Side chains at the interface between a nanobody and an HMA domain

The target was an HMA domain-containing protein from Cytophagales, and the sequence used may represent just one domain of it.

Target sequence: METLNFKTNLRSSEAILAVTQPLNAIDHIDGWNVDTDHPDRLLTVQTTDNRIAEQVKQAVAQAGYTAELVQPDA

The binder was a nanobody (VHH), a single antibody domain with three variable loops, CDR1, CDR2 and CDR3, on a conserved framework.

Starting sequence: EVQLVESGGGLVQPGGSLTLSCAASGSSISNYILAWYRQAPGKKRELVAGIGSDGGTYYADSVKGRFTISRDNAKNSVYLQMNSLRAEDTAVYYCAVLTFYNYAELHWGQGTLVTVSS

This is the structural model for those sequences.
């Protein structure tokens, strides 16, 4: 179980709704949350396979938004 | 635990109007993000309209100016007023609630069919 964090521009209810189905389609995601009050609108993804970061970025991009992986402790 | 029941679908002619209703039970919807989605035959389910807990509304470009989402917290309900209907609006319409108990979860109703045909 690993946690991936992404900086996003998911500022609105529309943005969150738009990414919900694309993110839920990714099989290796155990769960996700968006902190819209955080300055970076952090998307937190819990996964058993951290190689899904590109799938997450593509899913968010297909919805019309952006996600950038935050490196842990970098 | 939240349950959603849509109603108001039916057969309507182009240019007509319908009002869809979604009654929620099991929890108050006051603090949740509410939305209407639709799925036309052979297409993916798409976001049509949403209303946030802050009262902000938003619409897909294909329905702006024709559809209006609203909520009635006293009745624990959300509505979609659809005017100037077109054949391409034919779809099953789903009410949805986005909750954040442990993870983001999108809860669906059973859907209500809207058919726009001459």
């Amino acid at each position: 179980m690993e946690t991936l964090n992404f900086k996003t521009n998911l500022r609105s209810s529309e943005a969150i709704l738009a990414v919900t189905q694309p993110l839920n389609a990714i099989d290796h995601i155990d769960g996700w949350n968006v902190d819209t009050d955080h300055p970076d609108r952090l998307l937190t993804v819990q996964t058993t396979d951290n190689r899904i970061a590109e799938q997450v970025k593509q899913a968010v991009a297909q919805a019309g938004y952006t996600a950038e992986l935050v490196q842990p402790d970098a | 635990e939240v349950q959603l029941v849509e109603s108001g679908g039916g057969l309507v002619q182009p240019g007509g109007s319908l009002t869809l209703s979604c009654a929620a039970s099991g929890s108050s919807i006051s603090n949740y993000i509410l939305a209407w989605y639709r799925q036309a035959p052979g297409k993916k389910r798409e976001l049509v309209a949403g209303i946030g807990s802050d009262g902000g509304t938003y619409y897909a470009d294909s329905v702006k100016g024709r559809f209006t989402i609203s909520r009635d917290n006293a009745k624990n309900s959300v509505y979609l007023q659809m005017n100037s209907l077109r054949a391409e609006d034919t779809a099953v319409y789903y009410c949805a609630v986005l909750t954040f108990y442990n993870y983001a979860e999108l809860h669906w109703g059973q859907g209500t069919l809207v058919t726009v045909s001459s």

The site on the target comprised a helix running from Ser13 to Asn24, the loop residue Ser12 just before it, and a strand from Asp30 to Val34. Residues are numbered sequentially along each chain, with no antibody numbering scheme. All structures and binding outcomes here were predicted by computation, with no measured affinities behind them. Each mutant was made from, and compared with, the best design so far, initially the starting sequence.

Asn102→Gly, in the binder's CDR3, made the nanobody less likely to bind, by the model. Glycine removes the amide side chain and loosens the backbone, and either could have been costly. Neither design could be placed reliably on the target, however, so no particular contact could be blamed.

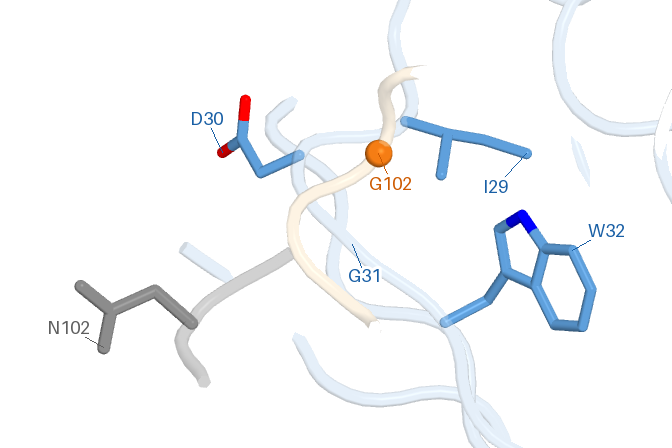
Asn102→Gly near target Ile29 to Trp32, with the old binder laid onto the new pose, the old side chain in gray, the new one in orange and target residues in blue. Dashes in these pictures mark polar contacts in a single prediction; only those that persist from model to model count as bonds in the text.

With Ile33→Gln, in CDR1, the modelled interface deteriorated. A branched hydrocarbon gave way to a polar amide, which may have removed useful nonpolar surface, although the binder's placement was uncertain both before and after.

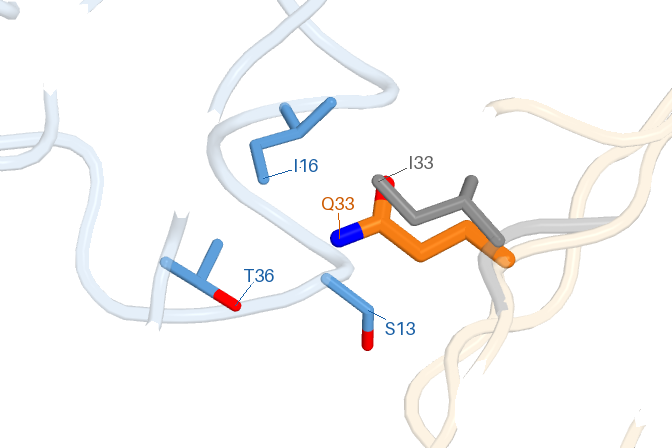
Ile33→Gln near target Ser13, Ile16 and Thr36, with the old binder superimposed on the new pose.

The CDR3 mutant Ala104→Pro was less likely to bind, by the model. Proline restricts the backbone and lacks an amide hydrogen, which might not have suited this loop, but there was no dependable complex in which to check that idea.

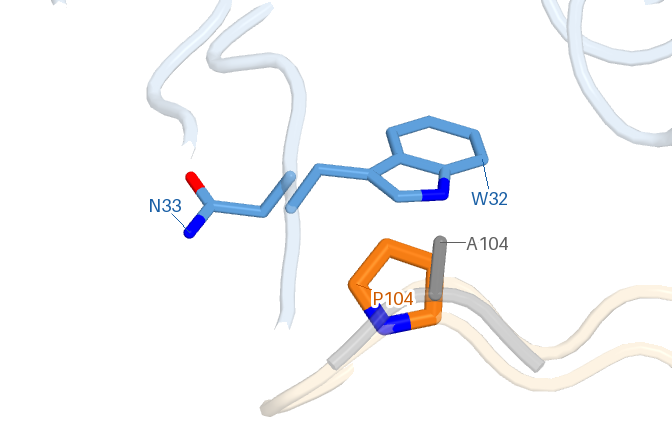
Ala104→Pro with target Trp32 and Asn33.

Leu98→Ile, in CDR3, left the predicted likelihood of binding about the same. The mutation only moved a branch point within a hydrophobic side chain, and the binding geometry remained unsettled.

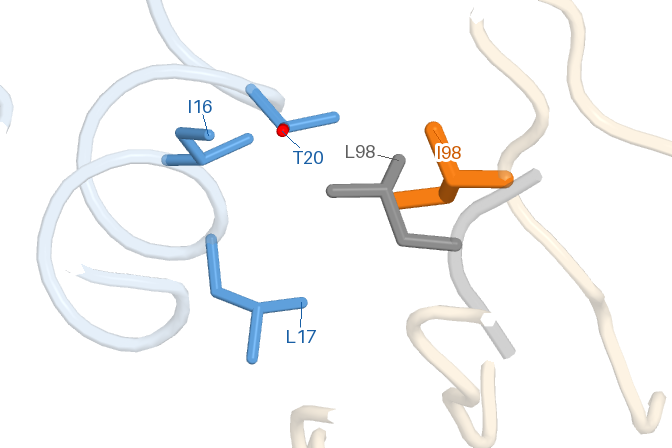
Leu98→Ile with target Ile16, Leu17 and Thr20.

Ala35→Leu, in CDR1, made no appreciable difference to the modelled interface. The extra hydrophobic bulk did not give the nanobody a well-defined position on the target, and alanine stayed.

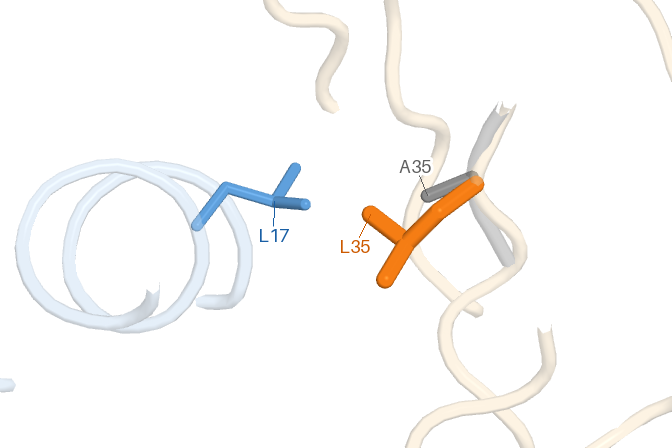
Ala35→Leu near target Leu17, with the old binder overlaid on the new pose.

After Asn102→Asp, the design was about as likely to bind as before, by the model. Aspartate keeps the size and shape of asparagine while adding a negative charge. Set beside the glycine result, this suggested that having a short polar side chain mattered more than its charge, though the contacts were still too uncertain to read.

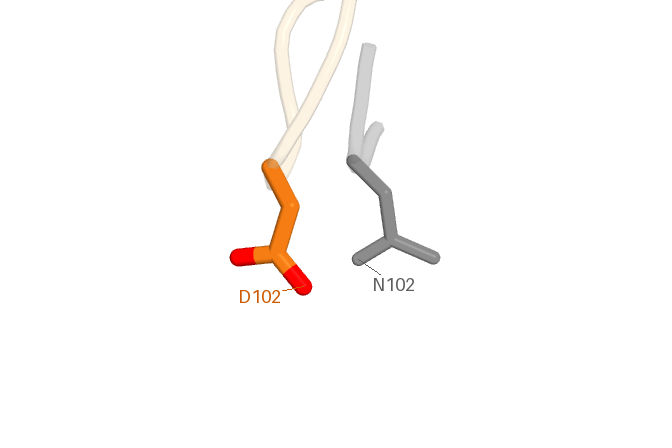
Asn102→Asp, with no target residue close enough to be drawn.

The modelled interface deteriorated with Ile33→Tyr, again without a trustworthy placement. Both a polar amide and a large aromatic ring had now fared worse than isoleucine, so position 33 appeared to prefer a compact aliphatic side chain. The starting sequence remained the best design so far.

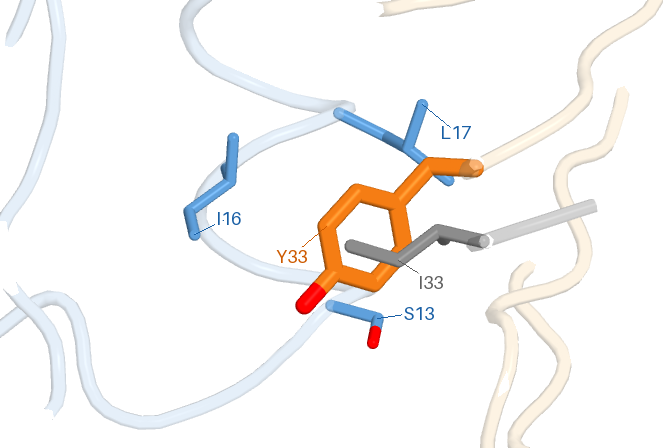
Ile33→Tyr with target Ser13, Ile16 and Leu17.

Phe100→Ser, in CDR3, made the nanobody far more likely to bind, by the model. With phenylalanine the complex had been ill defined, whereas with serine it could be placed, and the new residue just grazed target Asn33. So light a contact could hardly explain so large a gain. More plausibly, the bulky ring had kept CDR3 from settling against the target strand, and a small polar side chain made room. Ser100 was carried forward.

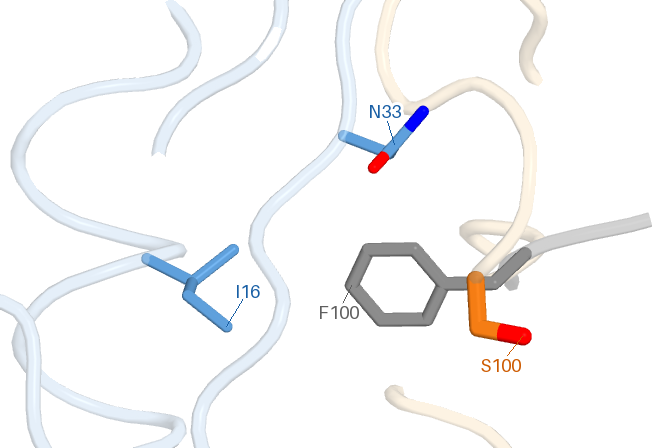
Phe100→Ser with target Ile16 and Asn33.

With Thr99→Asp, at the neighboring CDR3 position, the modelled interface improved greatly. Neither threonine nor aspartate made a consistent contact with the target. Elsewhere, the backbone of binder Ser100 gained a hydrogen bond to target Asn33, while binder Ile33 lost its packing against target Ser13. The effect was probably indirect, with aspartate favoring a loop shape that presented the backbone to the strand. Asp99 was kept alongside Ser100.

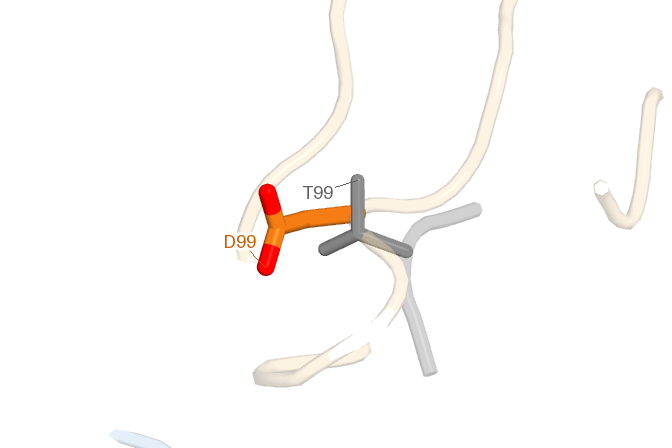
Thr99→Asp, with no target residue near enough to show.

The CDR1 mutant Tyr32→Asn was more likely to bind, by the model. Neither residue touched the target steadily, so the contacts did not explain the gain. The smaller side chain may have helped to position the loop bearing binder Ile33. Asn32 joined Asp99 and Ser100 in the best design so far.

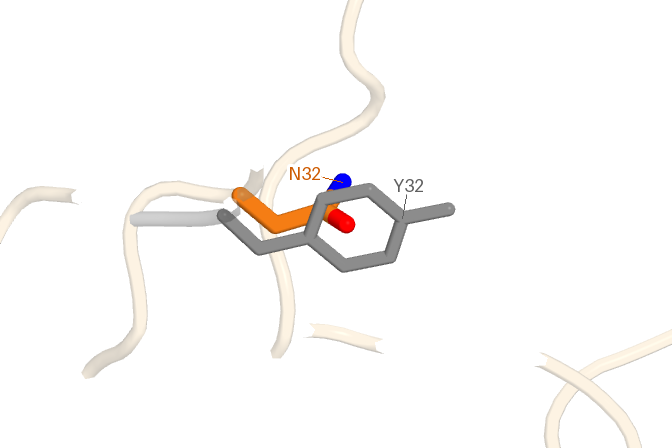
Tyr32→Asn, with no target residue within drawing range.

Tyr101→His, in CDR3, left the modelled interface essentially unchanged, and tyrosine was retained. Both residues formed a hydrogen bond to target Asn33 through their backbone, an interaction that can survive an exchange of rings.

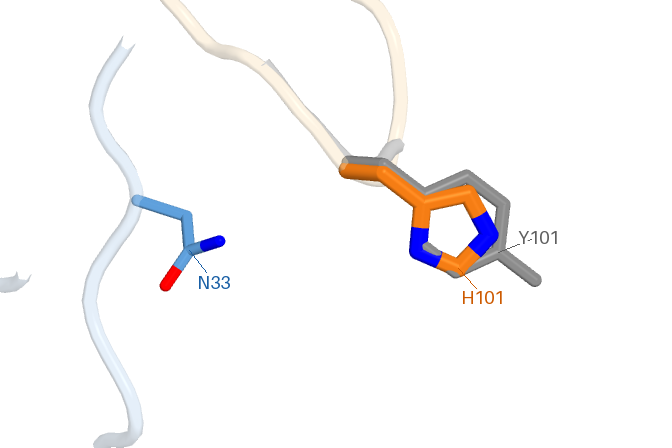
Tyr101→His with target Asn33.

Ala104→Leu lowered the likelihood of binding, by the model. Alanine had only brushed target Asn24, Gly31 and Trp32, whereas leucine pressed against Asn24, Ile29, Asp30 and Gly31. Meanwhile, backbone hydrogen bonds were lost from binder Ser100 to target Asn33 and from binder Tyr103 to target Asn24. The larger side chain seemed to gain its packing by pushing the loop out of position. Together with the proline result, this pointed to a need for a small residue that leaves the backbone undisturbed.

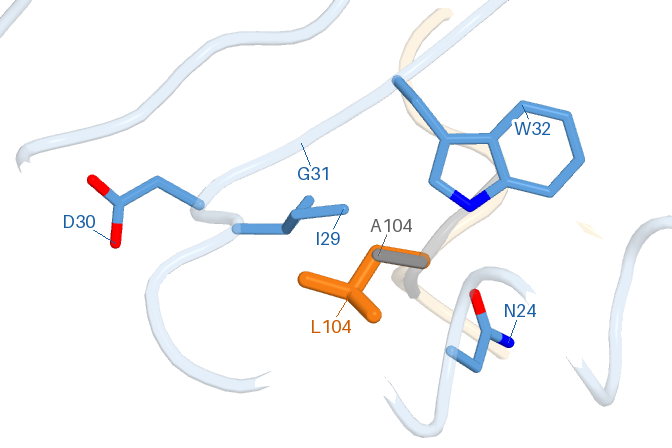
Ala104→Leu with target Asn24 and Ile29 to Trp32.

On mutating Tyr58→Lys, in CDR2, the modelled interface deteriorated. Tyrosine had lain against Leu17 and Ala18 of the target helix. Lysine kept those neighbors and also reached target Glu14, but the backbone of binder framework residue Leu47 lost its hydrogen bond to target Gln21. A broad ring probably covered this nonpolar patch better than a flexible charged chain did, and nearness to an opposite charge was not enough to compensate.

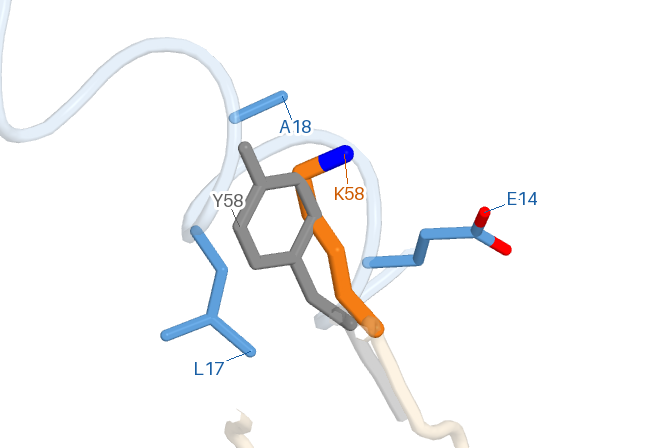
Tyr58→Lys with target Glu14, Leu17 and Ala18.

Leu106→Ile, in CDR3, was neutral for predicted binding and was not adopted. Each isomer made only glancing contact with target Asn24, consistent with a peripheral position where branching mattered little.

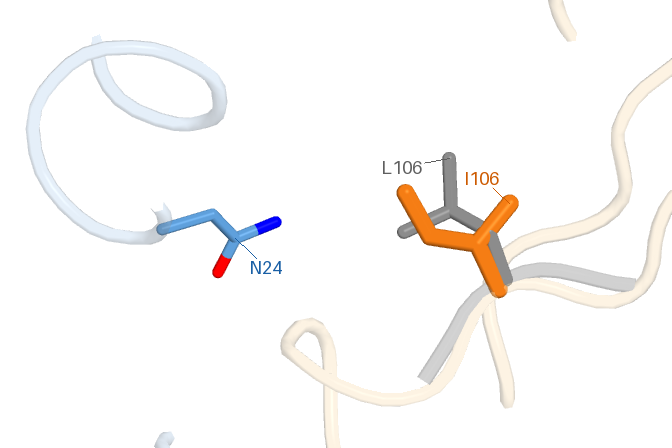
Leu106→Ile with target Asn24.

The CDR3 mutation Tyr103→Trp left the nanobody far less likely to bind, by the model. Tyrosine had nestled against target Ile16, Trp32 and Asn33, while its backbone formed hydrogen bonds to Asn24 and to the backbone of Trp32. Tryptophan preserved the packing and the bond to Trp32, and even reached target Val34. However, the bond to Asn24 disappeared, as did that from binder Ser100 to target Asn33. The double ring was probably too large to fit between helix and strand without displacing the loop.

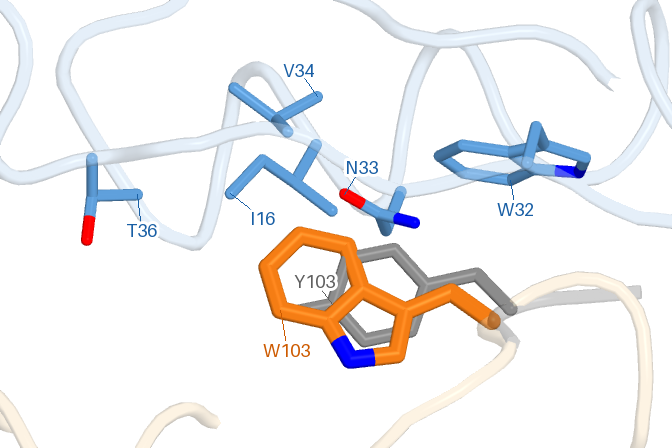
Tyr103→Trp with target Ile16, Trp32, Asn33, Val34 and Thr36.

With Tyr101→Met, the modelled interface held steady, and tyrosine again stayed. The backbone hydrogen bond to target Asn33 persisted even without a ring, strengthening the inference that this position contributed mainly through its main chain.

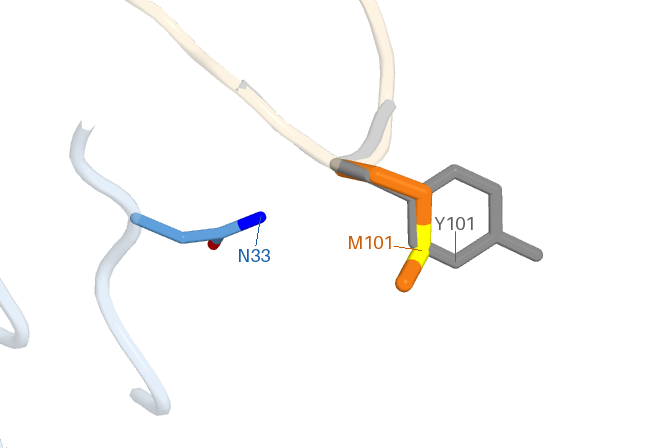
Tyr101→Met with target Asn33.

Thr57→Asn, in CDR2, made binding neither more nor less likely, by the model, and was not kept. Both small polar residues merely skimmed target Glu14, so there was apparently little to gain or lose.

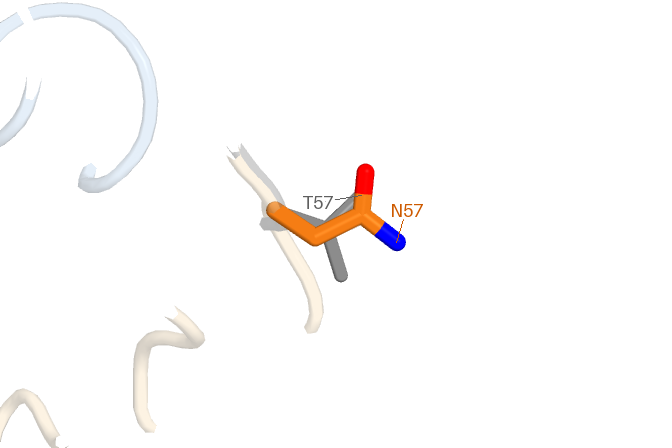
Thr57→Asn, with no target residue close enough to appear.

The best design overall carried Tyr32→Asn + Thr99→Asp + Phe100→Ser. It was far more likely to bind than the starting sequence, by the model, and its interface was predicted with confidence.

Final sequence: EVQLVESGGGLVQPGGSLTLSCAASGSSISNNILAWYRQAPGKKRELVAGIGSDGGTYYADSVKGRFTISRDNAKNSVYLQMNSLRAEDTAVYYCAVLDSYNYAELHWGQGTLVTVSS

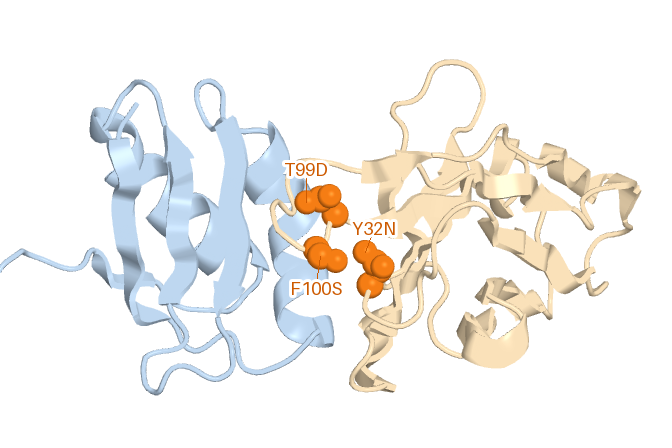
The whole final complex, with the target in pale blue, the binder in pale orange and the side chains that differ from the start as orange spheres.

The predictions favored a binder whose CDR3 lay closely along the target strand. The backbones of binder Ser100 and Tyr101 bonded to target Asn33, while binder Asn102 rested on target Gly31 and bonded to the backbones of Asp30 and Trp32. Binder Tyr103 bridged strand and helix. The preferred side chains were small at 100 and 104, short and polar at 102, and tyrosine at 103, whereas 101 tolerated variety. Binder Asp99 and Asn32 were favored despite having no steady contact with the target.

Along the target helix, the predictions favored a compact aliphatic residue at binder position 33, which in the final design packed against Ser13, Ile16 and Leu17, and tyrosine at 58 over Leu17 and Ala18. Hydrogen bonds from binder Asp54 to target Ser13 and from the backbone of binder Leu47 to target Gln21 completed the interface, although neither position was varied. The choices to avoid were a bulky ring at 100, glycine at 102, tryptophan at 103, leucine or proline at 104, glutamine or tyrosine at 33, and lysine at 58. Against this target, the model favored preserving the binder's backbone hydrogen bonds over adding side-chain contact.